Side-chain substitutions in a minibinder against a cyanobacterial PpiC domain

The target was a PpiC domain-containing protein from unclassified Cyanobacteriota: MIAIAAKPRKNSIRKIDSPVFAPRTVFQCQSASRSTSRSTESPDRVLYSVIQTRSLSLAQELYFQIQEGARSFEEIARAHSEGAEAQTGGIVGPVELSTLHPRLATRLLTSQPGEVIPFGRLDQWVLIVRLEQLLP

The starting minibinder was: QQNKFNRDDLEFLEEMVAAFEKDIRKLKRRARKNKRARRIFKELEKAFRELKSMIRRIRADGRISRSNIKKLWKRMFRVYKLYKKILRLLQ

Predicted structure:
């Protein structure tokens, strides 16, 4: 029985590049804002997965391949995502929700773990995201 | 605000529908030589028209909900599955 050990930031790309879905600076969140860590109520951080590409047609195909179960999200992210998260199978975070674009944070907050969201355009990127875990 | 985000989601889906319509037109030409593929293509065309009709109704209603956006993606996925079924027949 493999425990859901939470694969946290297993080497996660906590900032190097992939700024498209992360705000300009993640360091701003690391200062003194640790006040609202309630484990069972309001989350402050999020672990999620993302695939980003400049091609609308590729994004469409990849989303449906994931929904069909033909390839895993991780496999597709490694093969096709155009950001640094390709190296981690798409996994990003944990990061503070306040550092994300508001539309992305809202969609993650209103989704269920494992839910794959065809998020759409953010700047020049087309994003597909999946909530992994909301954290205090 | 959330209504703006839902409108953005619908606009993205509409962009994908328009792009997918081009693929469907190309598929029609490829399927014309296979009787079974043409039969399934009629089913795909019906599903695609129903998808576009639902989009128009949501726009006319003016209230774009997350539930409706999710329903639209489910309909899009059904169209995609019919599309892929035809591709497999034409292999």
């Amino acid at each position: 029985m493999i425990a859901i050990a939470a694969k946290p930031r297993k080497n996660s790309i906590r900032k190097i590049d992939s700024p498209v879905f992360a705000p300009r600076t993640v360091f701003q969140c690391q200062s003194a804002s640790r006040s609202t860590s309630r484990s069972t109520e309001s989350p402050d951080r999020v672990l999620y997965s993302v695939i980003q590409t400049r091609s609308l047609s590729l994004a469409q195909e990849l989303y449906f391949q994931i929904q069909e179960g033909a390839r895993s999200f991780e496999e597709i992210a490694r093969a096709h995502s155009e950001g640094a998260e390709a190296q981690t199978g798409g996994i990003v975070g944990p990061v503070e929700l306040s550092t994300l674009h508001p539309r992305l944070a809202t969609r993650l907050l209103t989704s269920q773990p494992g839910e794959v969201i065809p998020f759409g355009r953010l700047d020049q990127w087309v994003l597909i995201v999946r909530l992994e875990q909301l954290l205090p | 605000q959330q209504n703006k985000f839902n409108r953005d989601d619908l606009e993205f889906l509409e962009e994908m529908v328009a792009a997918f319509e081009k693929d469907i037109r190309k598929l029609k030409r490829r399927a014309r030589k296979n009787k079974r593929a043409r039969r399934i293509f009629k089913e795909l065309e019906k599903a695609f028209r129903e998808l576009k009709s639902m989009i128009r109704r949501i726009r006319a209603d003016g209230r774009i909900s997350r539930s409706n956006i999710k329903k639209l993606w489910k309909r899009m996925f059904r169209v995609y599955k019919l599309y892929k079924k035809i591709l497999r027949l034409l292999q």

All structures and binding outcomes here were computed, and none was tested by experiment.

With E15→L in the binder's first helix and L87→E in its third, predicted affinity fell relative to the starting template. E15 had lain against target L56 and formed a salt bridge with target R121; leucine only grazed L56. Binder F5 and N6 also lost their hydrogen bonds to target R107. Neither residue at 87 made steady contact, so the lost charge pair was the likelier cause.

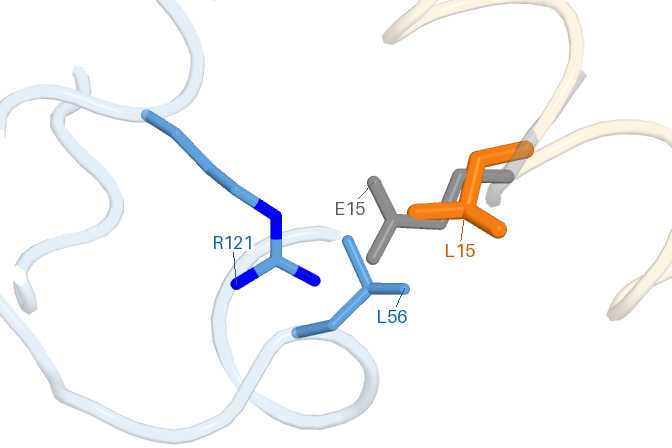
E15→L beside target L56 and R121, with the old side chain gray, the new one orange and target residues blue. Only one of the repeated predictions is pictured each time, with dashes for its possible hydrogen bonds; the text goes by what most predictions agree on, which may be fewer bonds.

M16→Q, in the first helix, was predicted to leave the binder much less able to bind. Methionine had packed against target L56, A59 and Q60. Glutamine gained a hydrogen bond to Q60 but lost A59, suggesting that a polar amide was a poor exchange for nonpolar packing here.

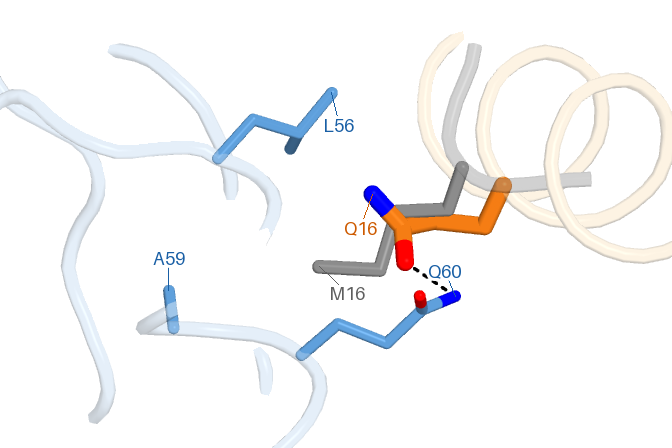
M16→Q with target L56, A59 and Q60.

Carrying R29→K in the first helix and Y83→L in the third, the mutant was predicted to be a weaker binder than the template. Neither position touched the target steadily, before or after. Binder F20 gained contact with target F64, while F5 slipped from target P102 and both hydrogen bonds to target R107 disappeared. Local contacts did not explain these distant shifts.

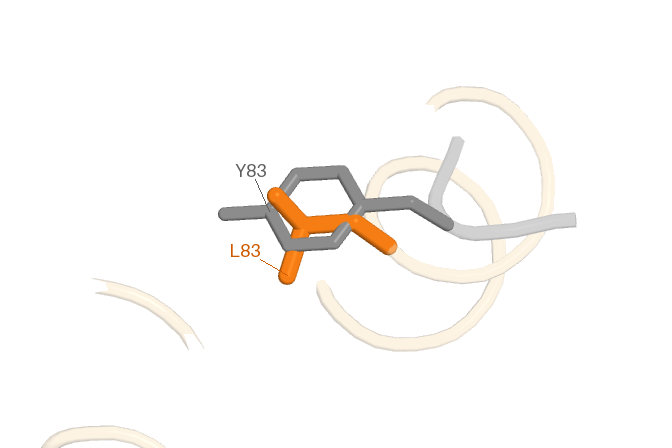
Y83→L, with no target residue near enough to draw.

When K4→Q accompanied E15→L in the first helix, modelled binding deteriorated. Position 4 had no stable contact either way. L15 merely brushed target L56 and R121, and the salt bridge was again lost along with the hydrogen bonds to target R107.

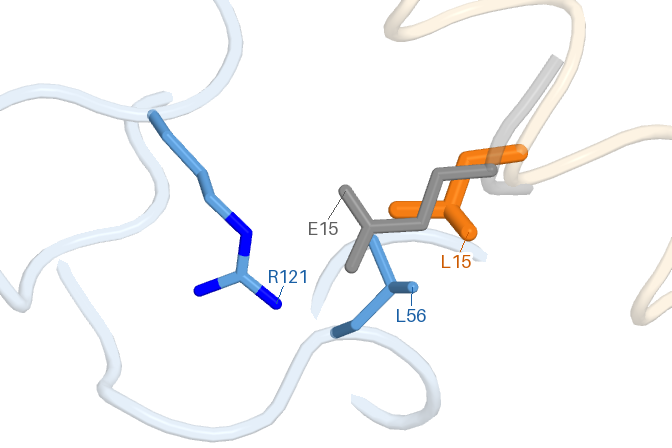
E15→L with target L56 and R121.

The mutant combining E15→I and F20→Y, both in the first helix, showed far poorer predicted binding. Tyrosine kept the phenylalanine's contact with target Q60. Isoleucine hardly reached target L56 and could not pair with R121, and the hydrogen bonds to target R107 vanished. The cost could not be divided between the two substitutions.

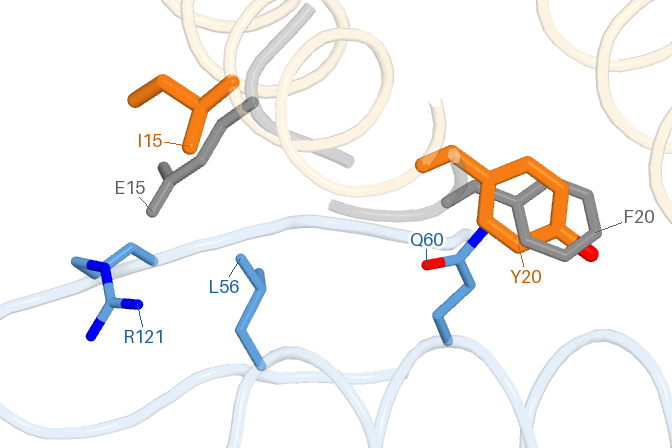
E15→I and F20→Y with target L56, Q60 and R121.

Introduced into the template's third helix, R66→M loosened computed binding. Arginine had rested against target R107 despite their like charges. Methionine kept that contact without the repulsion, but binder F20 lost touch with target Q60. Removing an apparent charge conflict was evidently not enough.

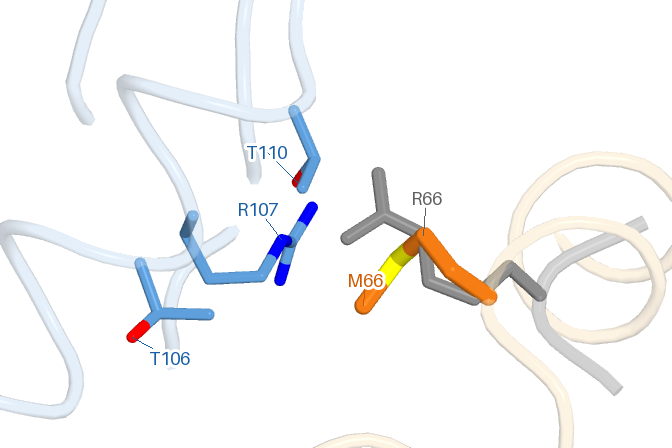
R66→M with target T106, R107 and T110.

For R66→K, predicted affinity dropped below the template's. Lysine left target R107 to pack against target T110 and hydrogen-bond to its backbone, while binder F5 and N6 lost their bonds to R107. Both results hinted that arginine's flat guanidinium group, which can stack on another arginine, suited this spot.

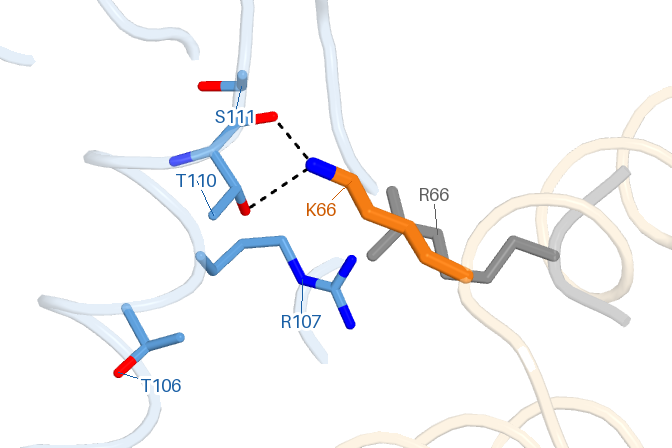
R66→K with target T106, R107, T110 and S111.

D9→E together with E15→K, in the first helix, was expected to leave the binder far less able to bind. The template's salt bridges had joined D9 to target R107 and E15 to target R121, but the mutant could not be placed reliably on the target. A lysine facing R121 was plausibly repelled, although the longer acid at 9 may have contributed.

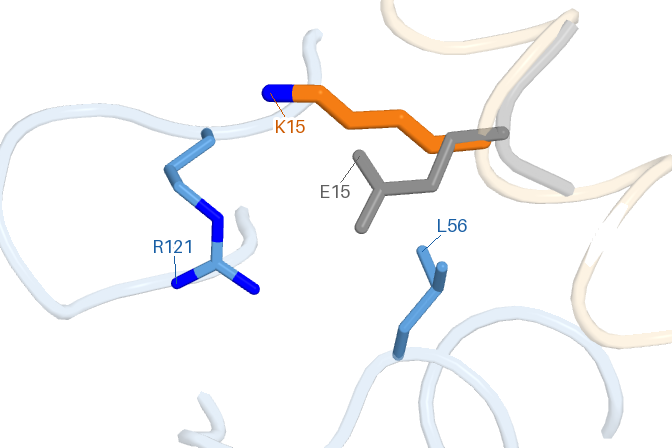
E15→K with target L56 and R121.

With L13→A in the first helix, the binder was predicted to be stronger, and this mutant became the template. Neither residue touched the target steadily, yet binder F12, F20 and Y80 gained contacts with target F119, F64 and E68, respectively. A smaller side chain may have let its neighbors settle more closely against the target.

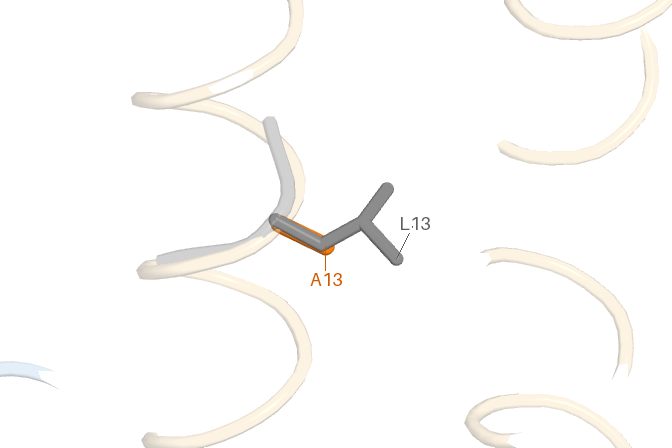
L13→A, with no target residue close enough to show.

On pairing D9→Y in the first helix with Y80→P in the third, modelled binding deteriorated sharply. In the new template, D9 had bridged target R103 and R107, while Y80 had hydrogen-bonded to target E61 and packed against E61, F64 and E68. No dependable complex emerged. Losing the charge, losing the ring or distorting a helix with proline could each have been responsible.

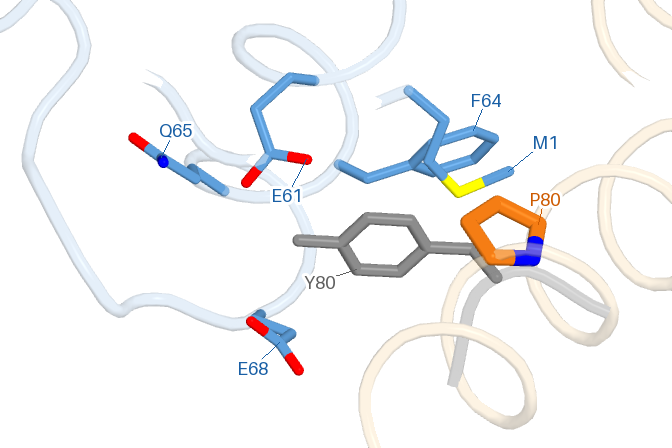
Y80→P laid onto the template's pose, with target M1, E61, F64, Q65 and E68.

E15→L alone gave much poorer predicted binding than the A13 template. Leucine scarcely met target L56 and R121, and the salt bridge was gone. So were the hydrogen bonds to target R107 and binder F12's contact with target F119. With the substitution now isolated, the glutamate appeared to help seat much of the first helix.

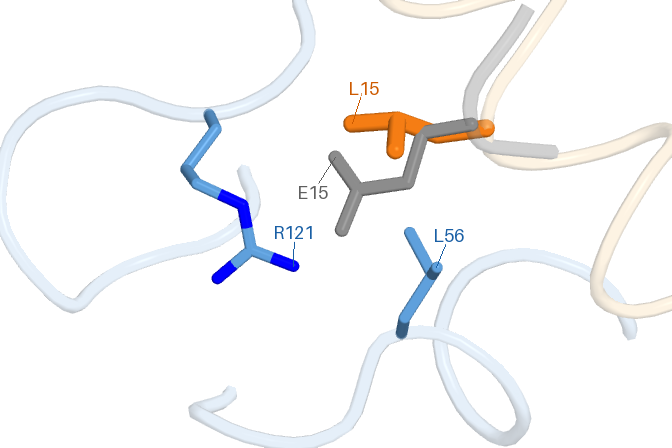
E15→L alongside target L56 and R121.

Placed near the start of the first helix, F5→E weakened computed binding. The ring had covered target P102, R103 and T106, and its backbone had hydrogen-bonded to R107; glutamate kept only T106. Binder D8 gained a salt bridge to R103, but D9 lost its own, and N6 released R107. Even among arginines, broad packing seemed worth more than another acid.

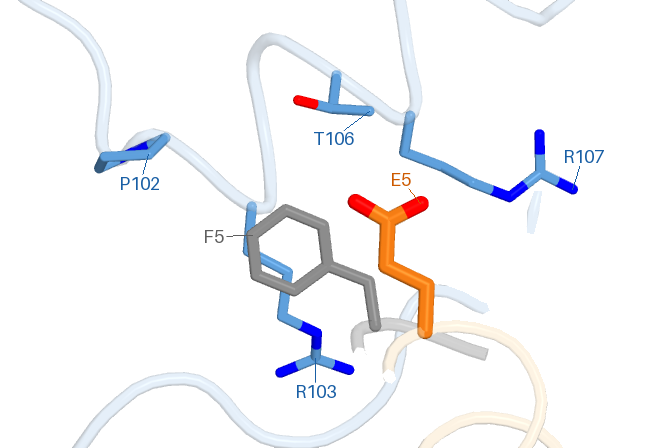
F5→E with target P102, R103, T106 and R107.

For D9→W, predicted affinity fell steeply. Aspartate had paired with target R103 and R107, whereas the mutant found no convincing binding position. A bulky, neutral ring presumably could not replace a compact carboxylate between two arginines.

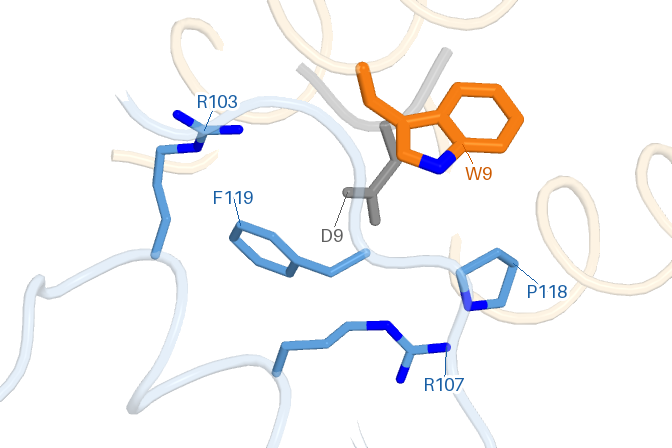
D9→W with target R103, R107, P118 and F119.

E15→P was expected to leave the binder far less able to bind. Glutamate had contacted target L56 and paired with R121, and the mutant's placement was too uncertain to assign contacts. Like every other replacement here, proline removed the negative charge, and it may also have bent the helix.

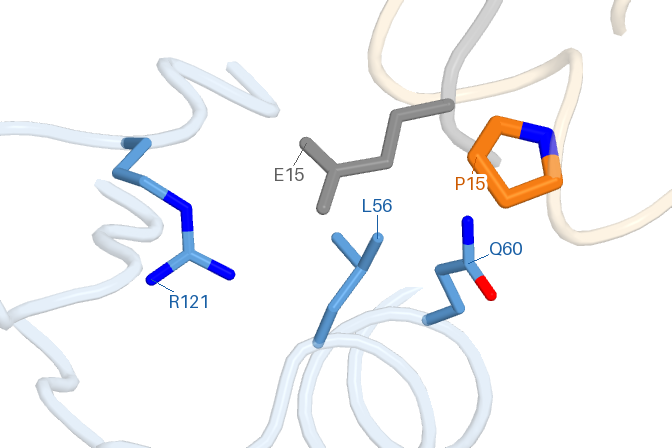
E15→P with target L56, Q60 and R121.

Carrying A19→V in the first helix and K35→R in the second, the mutant was a stronger predicted binder and became the template. Alanine had only skimmed target L56, whereas valine packed against L56, S57 and Q60. Binder Q2 also reached target T106, though Y80 lost target E68. Position 35 made no steady contact either way, so valine's fuller fit was the likelier explanation, though it was not tested alone.

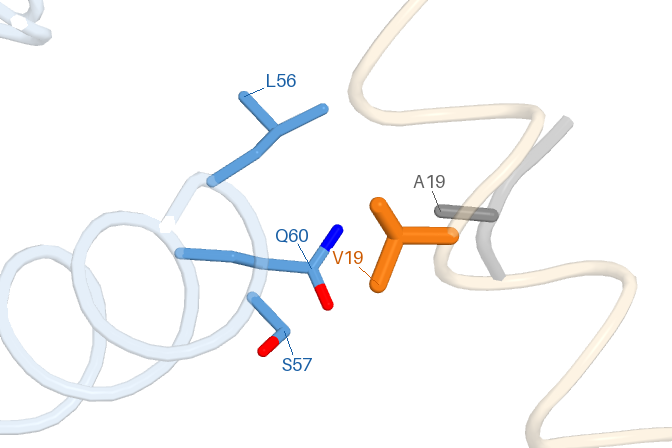
A19→V with target L56, S57 and Q60.

With V19→Y, modelled binding declined from the new template. Tyrosine packed against and hydrogen-bonded to target S57 but gave up L56 and Q60, and binder Q2 left target T106. The ring was probably too large for the space valine had filled.

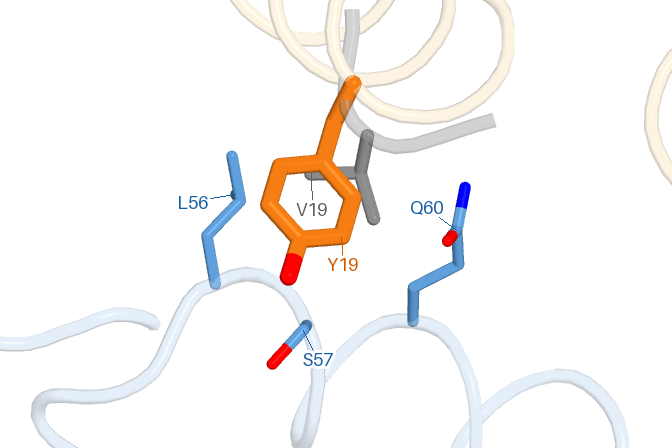
V19→Y with target L56, S57 and Q60.

The best design carried L13→A, A19→V and K35→R, and was predicted to bind far better than the starting minibinder, with a confidently modelled interface: QQNKFNRDDLEFAEEMVAVFEKDIRKLKRRARKNRRARRIFKELEKAFRELKSMIRRIRADGRISRSNIKKLWKRMFRVYKLYKKILRLLQ

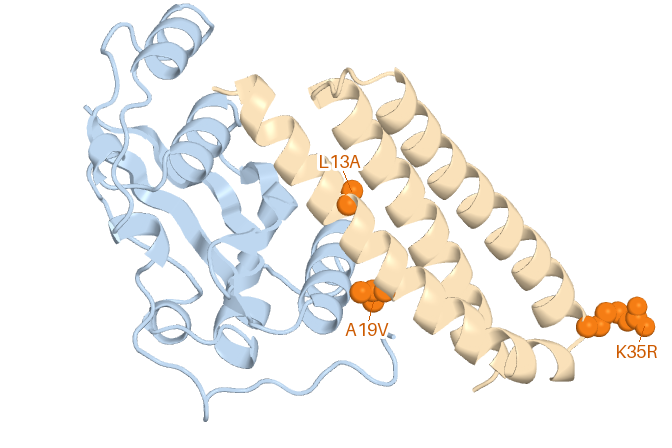
The final complex, with the target pale blue, the binder pale orange and side chains differing from the start as orange spheres.

Against this target, the predictions favored a first helix combining acids with well-fitted nonpolar groups: D9 facing target R103 and R107, E15 facing R121, an aromatic F5 over P102, R103 and T106, and M16 and a compact V19 against L56 and Q60. They also favored a small residue at binder position 13 and arginine at 66. Binder F12 packed against target L56, P118–G120 and V126, while W73, M76, F77 and Y80 surrounded target F64, but none of these was varied alone. The predictions argued against removing either acid, placing polar groups at 5 or 16, or putting a large ring at 19. In this series, a new hydrogen bond or salt bridge did not make up for lost packing.